Glycine cleavage system protein H, from Lentisphaerota, is the target.

Target sequence: MLEYPPELAYSPAHTWARVDEAQGTAEMGVTEPLSERLDEIHSIDMPREGDEIEMDEMCIHLHLNTNIIHLRAPMSGRVVEINRDVLDNPNLLHVSPYKHWIMRMECDELEELDMMMSAAQYSRHVDA

Starting binder sequence: NTWNLDEPPGSFADRLFRQRSRFRRARLRAEREAGPGNLERYAELMAPEIEAFRAEFAQIRRDQ

Backbone model:
């Protein structure tokens, strides 16, 4: 069975958040099950720093061989930093999807954390 | 849209998607009604929405 870092919160759309509740910030990335479904990622479209993103909004677009995969934000917030290593080499998401965060945001509403899955719940979601 | 899983109606993930969508809409309504920078009014509008979503999520978890 795949293991899911227990400190992360998981969305039903296969994105994770690493939330720092004291600072009201979150990092976002993709889960391993999502990354395993992708072929080569030729480019990634990211929002701009300063953009306001709503929970479950399609905000990141991965350009694959024949299609585009749209990632949904796990939480609502304002983008404060994009990961330029991932922008420059999006196949890092295949290598270590839980290490290679995609963007950081200031969260608009921390209560959205209550609507995310734990690692155990996410594991059951993936197995269903 | 291909990675928005076609979840069976009533499944845990389907119900969670629906509650996340309802919460997002409630936030947008509260922002519109409170107006820019009126954080106190926004918080007043969101308090019952947060309680309602917590109750529904607890039910979704119990049904899992």
């Amino acid at each position: 069975m795949l293991e899911y870092p227990p400190e992360l919160a998981y969305s039903p759309a296969h994105t994770w958040a690493r939330v720092d509740e004291a600072q009201g910030t979150a990092e976002m990335g993709v889960t391993e099950p999502l990354s395993e479904r992708l072929d080569e990622i030729h480019s990634i479209d990211m929002p701009r720093e300063g953009d306001e993103i709503e929970m479950d909004e399609m905000c990141i677009h991965l350009h694959l061989n024949t299609n585009i995969i749209h990632l949904r934000a796990p939480m609502s917030g304002r983008v404060v930093e994009i990961n330029r290593d991932v922008l420059d080499n999006p196949n890092l998401l295949h290598v270590s999807p839980y290490k290679h965060w995609i963007m950081r945001m200031e969260c608009d509403e921390l209560e959205e954390l209550d609507m995310m899955m734990s690692a155990a719940q996410y594991s059951r979601h993936v197995d269903a | 849209n291909t990675w928005n899983l076609d979840e069976p109606p009533g499944s845990f993930a389907d119900r969670l998607f629906r509650q996340r969508s309802r919460f997002r809409r409630a936030r947008l309504r509260a922002e519109r009604e409170a107006g820019p920078g009126n954080l106190e009014r926004y918080a007043e509008l969101m308090a019952p929405e947060i309680e309602a979503f917590r109750a529904e999520f607890a039910q979704i978890r119990r049904d899992q």

None of the structures or effects described here has been tested experimentally; all of them are model-based predictions.

## Design 1: F57I

Design 1 makes the single edit F57I in helix 2 of the binder. Judged against the baseline, here the starting design, its predicted binding is better. F57 makes only slight contact with the target's D114 and M116, whereas I57 rests against M115. A nonpolar side chain suits a methionine surface, which may account for part of the gain. Elsewhere, the binder's R61 gains a side-chain H-bond to the backbone of D114, and L28 now contacts E54. I57 is carried forward into the baseline.

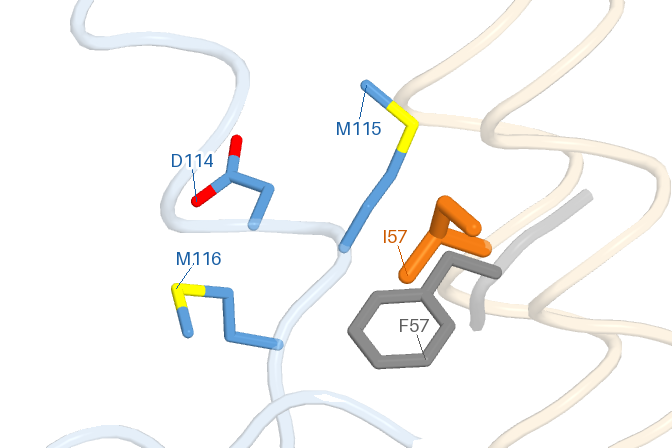
F57I in close-up, with the old side chain in gray, the new one in orange and the target's D114, M115 and M116 in blue. Dashes in these pictures mark polar contacts in a single prediction; the text counts only contacts that most of the models share.

## Design 2: L5E, A13V, R61L

L5E lies in the binder's N-terminal loop, A13V in helix 1 and R61L in helix 2. Together they yield a binder that is predicted to grip the target about as firmly as the baseline. The binder settles in a different pose. L5 contacts the target's R72, while E5 only grazes I69. A13 has light contacts with P12, M117 and H125, and V13 has none that last. L61 loses the H-bond that R61 makes to the backbone of D114. These losses do not explain the level result, though the changed pose may compensate for them. The baseline stays as it is.

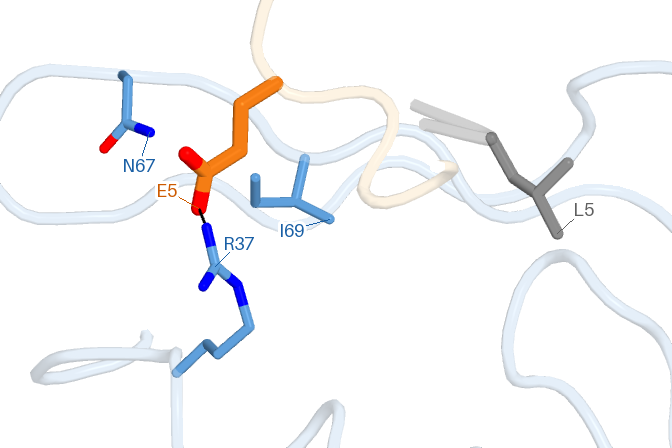
L5E in close-up, with the old binder laid onto the new pose and the target's R37, N67 and I69 drawn.

## Design 3: L16H

L16H replaces a leucine in helix 1 with histidine. What it does to predicted binding, relative to the baseline, is reduce it by a large margin. L16 sits against the target's P12, M115 and M117, a largely nonpolar patch. With H16 the model no longer places the binder reliably, so no new contacts can be read. A likely reason is polarity, since histidine is a poorer match than leucine for this greasy surface. The baseline keeps L16.

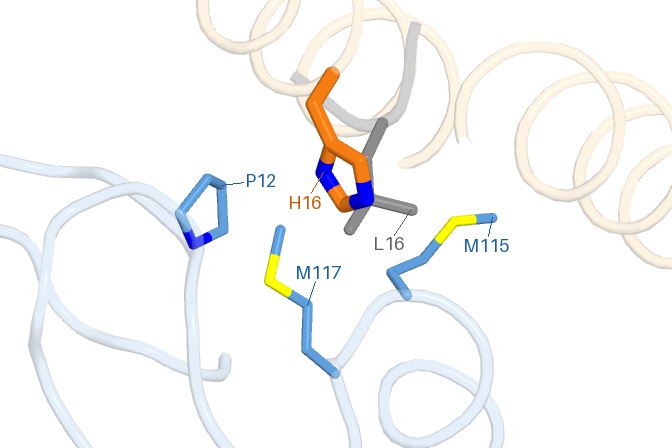
L16H in close-up, with the target's P12, M115 and M117 drawn.

## Design 4: N4W, R20Y, L28N

This design combines N4W in the N-terminal loop with R20Y and L28N in helix 1. Its predicted affinity sinks far below the baseline's. In the baseline, N4 only brushes H14 and L28 rests on E54. R20 does much more: it contacts P12, M55 and M115, forms a salt bridge with D56, and H-bonds through its side chain to the backbone of P74 and M115. The variant has no dependable pose, so its own contacts are unknown. Tyrosine carries no positive charge to pair with D56, which probably hurts, but the three edits cannot be separated here. None is kept.

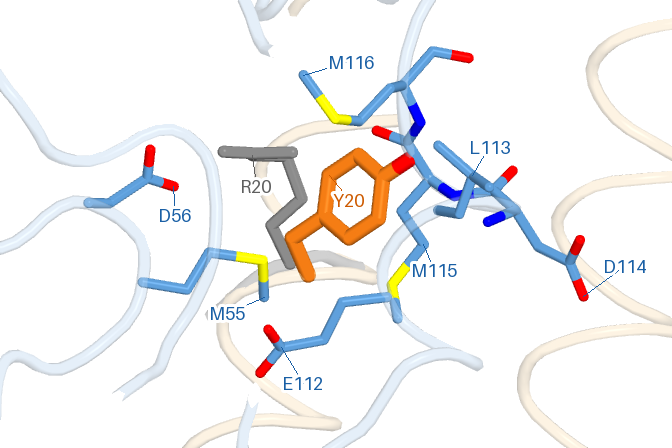
R20Y in close-up, with the variant laid onto the earlier pose and the target's M55, D56, E112, L113, D114, M115 and M116 drawn.

## Design 5: T2S

T2S is a small edit near the binder's N-terminus. The variant's predicted affinity for the target is maintained at about the baseline level. Neither T2 nor S2 holds a lasting contact with the target, which fits the lack of effect. The salt bridge between the binder's R27 and the target's E112 disappears, with no visible cost to the prediction. The baseline is unchanged and keeps T2.

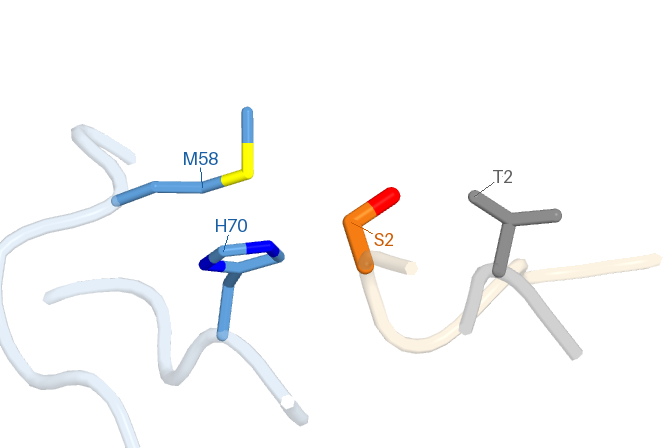
T2S in close-up, with the old binder laid onto the new pose and the target's M58 and H70 drawn.

## Design 6: E7P, I57F, R61M

E7P sits in the N-terminal loop, and I57F and R61M in helix 2; I57F restores the residue of the starting design. Judged against the baseline, the combination is predicted to bind far better. I57 contacts M115 alone, while F57 now reaches M115, M116 and M117. R61 gives up its H-bond to the backbone of D114, and M61 instead lies against M117 and Q121. E7 loses only a slight contact with H125. The likely benefit is a broader nonpolar surface facing the target's methionines, though no single edit can be credited. P7, F57 and M61 all enter the baseline.

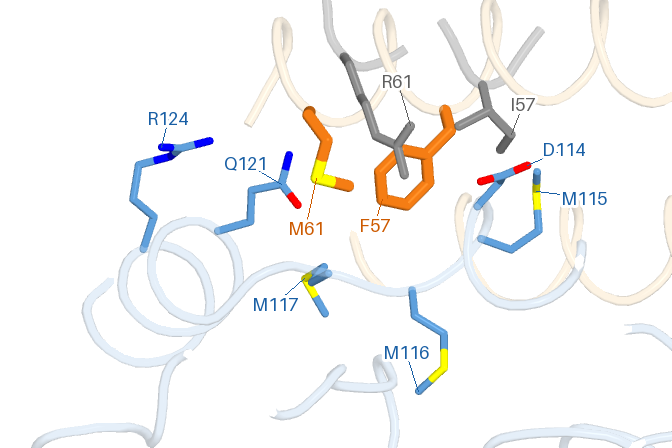
I57F and R61M in close-up, with the target's D114, M115, M116, M117, Q121 and R124 drawn.

## Design 7: T2S

T2S returns, now on the new baseline. It yields a binder that is predicted to grip the target about as firmly as before. This time T2 does have contacts: its side chain H-bonds to the backbone of V126, and it touches A128. S2 H-bonds through its side chain to the backbone of H125 and V126, and through its own backbone to H14. Serine keeps the hydroxyl group, so one set of polar contacts may simply stand in for another. R27 also gains a salt bridge with E54. The baseline retains T2.

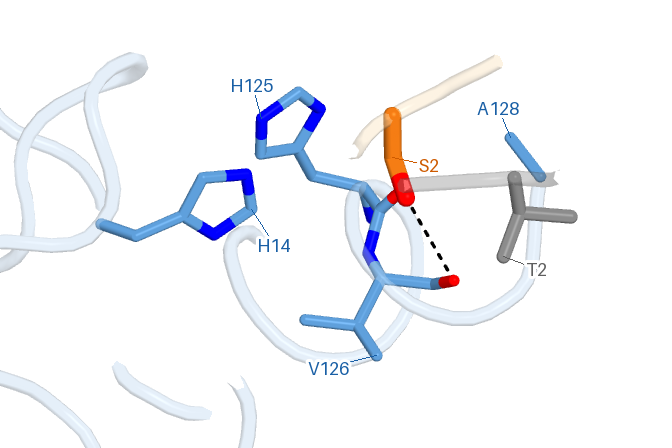
T2S in close-up, with the old binder laid onto the new pose and the target's H14, H125, V126 and A128 drawn.

## Design 8: T2S, Q19L

T2S is now paired with Q19L in helix 1. What the pair does to predicted binding, relative to the baseline, is improve it. S2 gives up the contacts of T2 with V126 and A128 and has only a faint one with H14. Q19 and L19 both lie against M115. T2S alone leaves the prediction level on this same baseline, so the gain appears to need Q19L, either by itself or together with S2. Leucine is the less polar partner for a methionine, which is a plausible reason. S2 and L19 join the baseline.

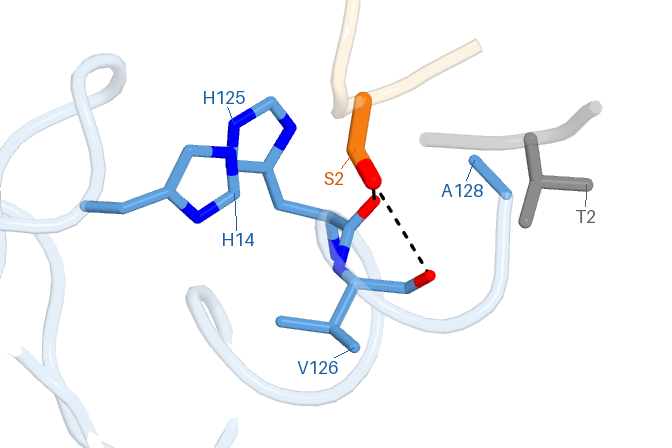
T2S in close-up, with the old binder laid onto the new pose and the target's H14, H125, V126 and A128 drawn.

## Design 9: F17N, L19I, R20W

Three neighboring residues of helix 1 change together: F17N, L19I and R20W. The variant's predicted affinity sinks far below the baseline's. F17 covers P12, A13, D56 and R72, and L19 touches M115. R20 contacts P12 and M55, pairs with D56, and H-bonds through its side chain to the backbone of P74 and M115. No trustworthy pose emerges for the variant. The edits remove a large aromatic group at 17 and a positive charge at 20, and either loss could contribute. The baseline stands.

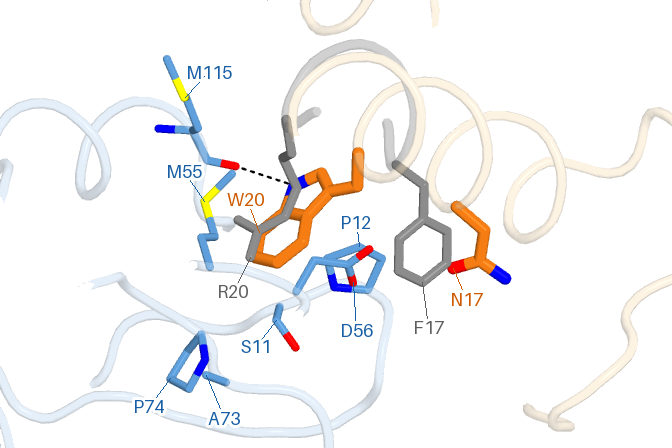
F17N and R20W in close-up, with the target's S11, P12, M55, D56, A73, P74 and M115 drawn.

## Design 10: Y42F, I50K, F53L

All three edits, Y42F, I50K and F53L, fall in helix 2. The variant's predicted affinity is maintained at about the baseline level. Y42 H-bonds to E109, and F42 keeps only a trace of that contact. I50 rests on E111, and K50 does the same while adding a salt bridge. F53 and L53 both cover M115. The new charge pair may offset the lost H-bond, but the edits are not tested singly. None is carried forward.

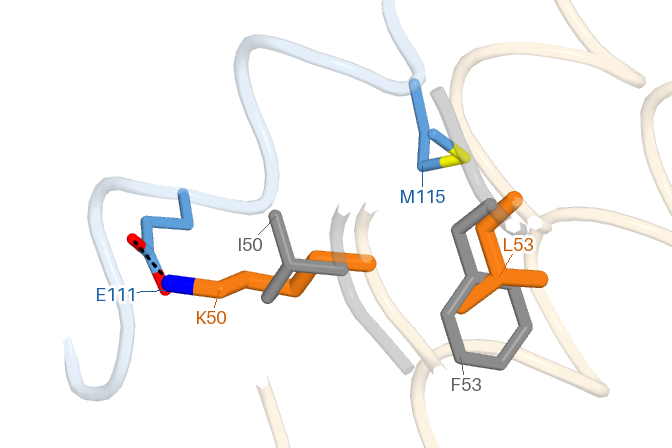
I50K and F53L in close-up, with the target's E111 and M115 drawn.

## Design 11: F57M

F57M swaps the helix 2 phenylalanine for methionine. Judged against the baseline, its predicted binding is about equivalent. F57 spans M115, M116 and M117; M57 keeps the first two and loses M117. Methionine is also large and nonpolar, which may be why the exchange is tolerated. F23 gains a contact with E109. The baseline keeps F57.

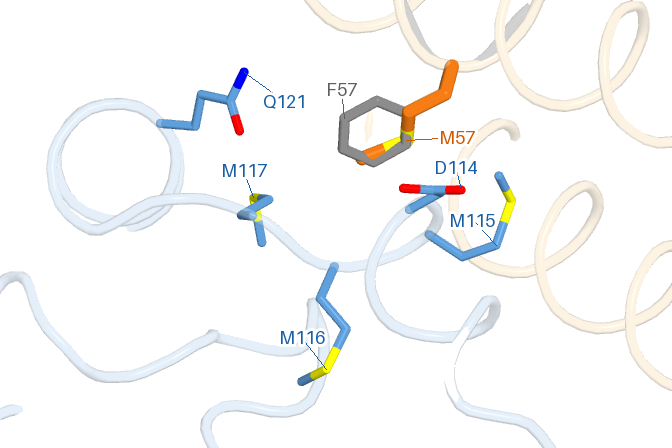
F57M in close-up, with the target's D114, M115, M116, M117 and Q121 drawn.

## Design 12: F23Y, L28A

F23Y and L28A both lie in helix 1. They yield a binder that is predicted to grip the target about as firmly as the baseline. F23 contacts E111, E112 and M115. Y23 keeps E112 and M115 and adds an H-bond to E109, a fitting use of its hydroxyl beside an acidic residue. L28 has only a slight contact with E54, and A28 has none that lasts. R27 gains salt bridges with D108 and E109. Neither edit is adopted.

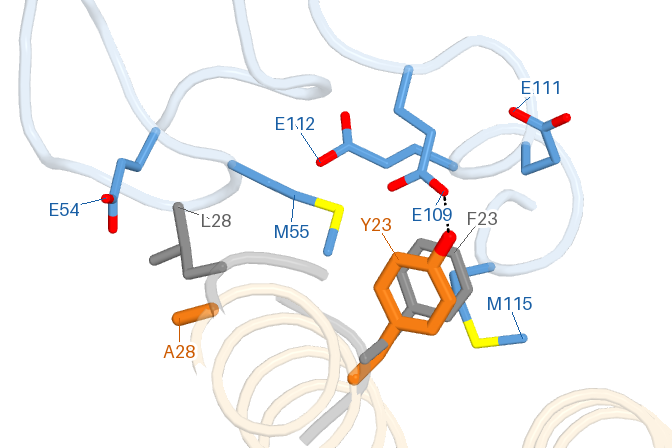
F23Y and L28A in close-up, with the target's E54, M55, E109, E111, E112 and M115 drawn.

## Design 13: R54M, F57L

This design pairs R54M with F57L in helix 2. What the two do to predicted binding, relative to the baseline, is reduce it severely. R54 forms a salt bridge with D114; M54 still touches that residue but cannot pair with its charge. F57 covers M115, M116 and M117, whereas L57 reaches only D114 and M115. Losing a charge pair and losing nonpolar contact could both matter, and this design does not separate them. The baseline is retained.

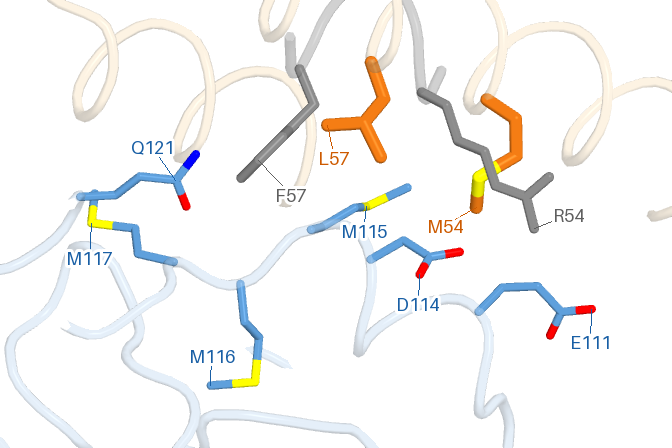
R54M and F57L in close-up, with the target's E111, D114, M115, M116, M117 and Q121 drawn.

## Design 14: F23Y, F53Y, F57L

F23Y in helix 1 joins F53Y and F57L in helix 2. The variant's predicted affinity sinks far below the baseline's. Y23 again H-bonds to E109, and Y53 stays on M115 as F53 does. L57 loses all three methionines and is left with D114. I50 and R54 also lose their contacts with E111 and D114. F23Y is tolerated alongside L28A in Design 12, so suspicion falls more on the other two edits or on the combination. The baseline does not change.

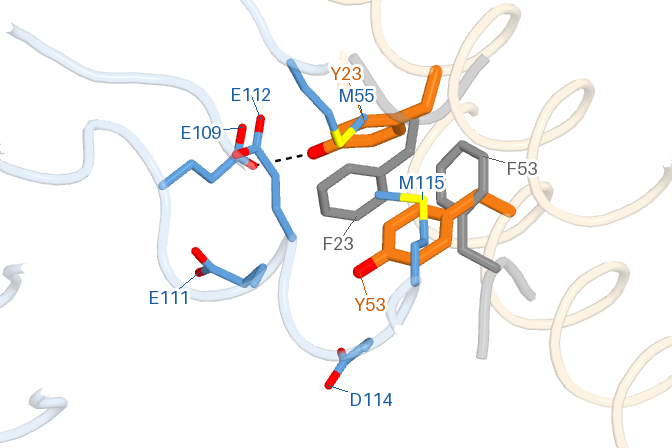
F23Y and F53Y in close-up, with the target's M55, E109, E111, E112, D114 and M115 drawn.

## Design 15: R20M

R20M changes one helix 1 residue and nothing else. The variant's predicted affinity for the target decreases greatly. M20 still contacts P12 and M55, as R20 does, but the salt bridge with D56 and the side-chain H-bonds to the backbone of P74 and M115 are gone. Contacts from F17 to D56, L19 to M115 and F23 to E111 are lost too. Methionine can replace the nonpolar contact but not the charge, which is the probable cause. R20 stays in the baseline.

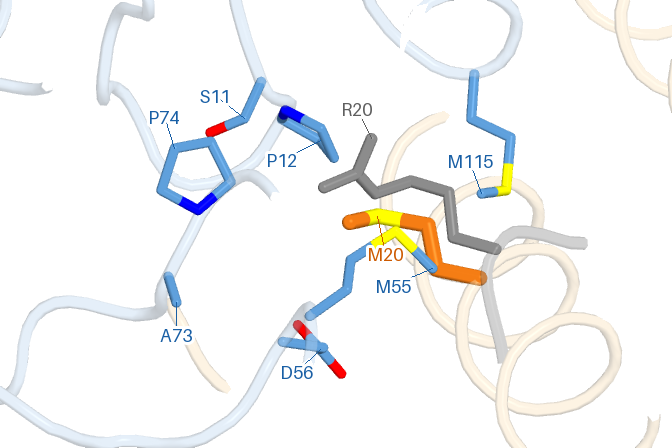
R20M in close-up, with the target's S11, P12, M55, D56, A73, P74 and M115 drawn.

## Design 16: L5Y, F57L

L5Y in the N-terminal loop is combined with F57L in helix 2. Judged against the baseline, the pair is predicted to bind far worse. L5 only skims H14, and Y5 finds no lasting partner. L57 again trades M115, M116 and M117 for D114, while M61 loses M117 and R54 loses D114. The reduced nonpolar contact around the methionines is the likelier problem, though L5Y is not excluded. Neither edit is kept.

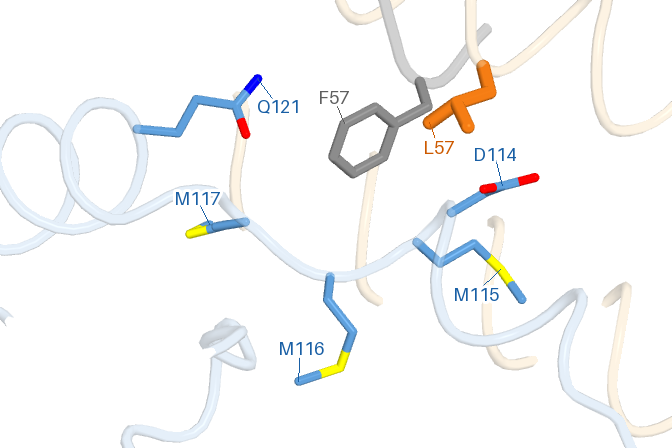
F57L in close-up, with the target's D114, M115, M116, M117 and Q121 drawn.

## Design 17: L5V, Y42K

L5V in the N-terminal loop accompanies Y42K in helix 2. Together they yield a binder that is predicted to grip the target about as firmly as the baseline. V5 loses the faint contact of L5 with H14. Y42 H-bonds to E109, and K42 forms a salt bridge with it instead. One polar partner for an acidic residue seems to do as well as another here. The baseline remains as it was.

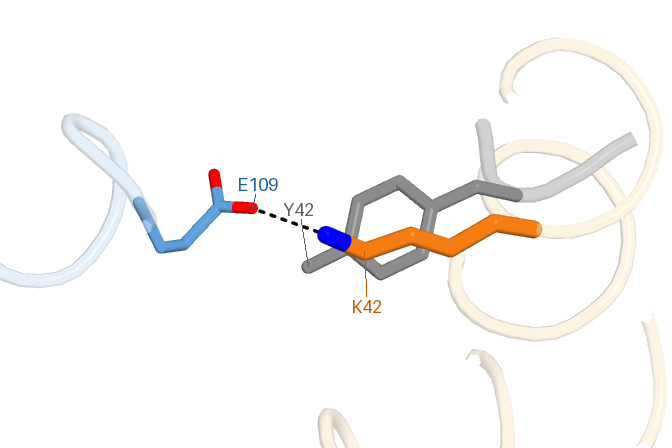
Y42K in close-up, with the target's E109 drawn.

## The best design

The best design overall is Design 8, predicted to bind far better than the starting binder. It differs from the start by T2S, E7P, Q19L and R61M.

Final binder sequence: NSWNLDPPPGSFADRLFRLRSRFRRARLRAEREAGPGNLERYAELMAPEIEAFRAEFAQIMRDQ

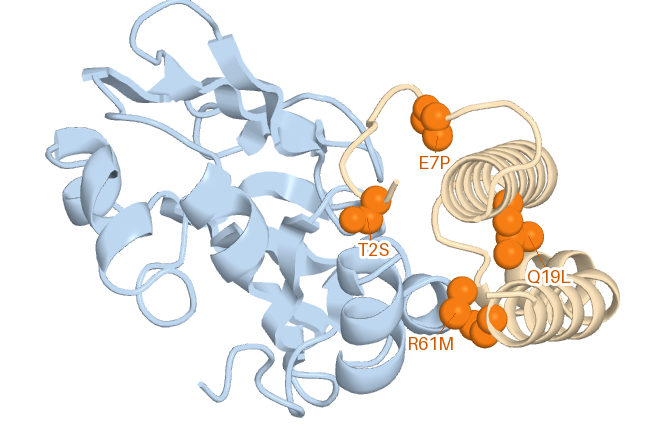
The whole final complex, with the target in pale blue, the binder in pale orange and the side chains that differ from the start as orange spheres.

## What this target wants from a binder

The predictions favor a binder with two kinds of surface: nonpolar side chains over the target's P12 and M115 to M117, and positive or H-bonding side chains beside its acidic residues.

On the nonpolar side, L16 is the clearest case, because L16H alone is predicted to be far worse. Position 57 favors a large nonpolar residue that spans the methionines. F and M are predicted to be about equal there, while L appears in three far weaker designs, always with other edits. Isoleucine does better than phenylalanine in the starting design, but F57 returns in the much stronger combination with P7 and M61, so the best choice may depend on its neighbors. L19 and M61 also suit this surface, with the caveat that each arrives alongside other edits. F53 can apparently become leucine.

On the charged side, R20 matters most. R20M alone is predicted to be far worse, and Y and W fail there in combinations, so the arginine that pairs with D56 is best left alone. R54 pairs with D114 and is probably worth keeping, although its only replacement is tested together with F57L. R24 and R27 face acidic residues as well, but neither is edited. Positions 42 and 50 are more forgiving: lysine is tolerated at both, within combinations, beside E109 and E111. Tyrosine at 23 is also tolerated in one pairing.

The N-terminal loop offers less. Serine for threonine at position 2 changes little by itself, and position 5 accepts E or V in combinations without a predicted loss. W3 contacts H14, P33, L34 and R37 in the final design, but it is never edited, so its importance remains open.

What to avoid, on these predictions, is a polar residue at 16, the loss of the arginine at 20, and leucine at 57.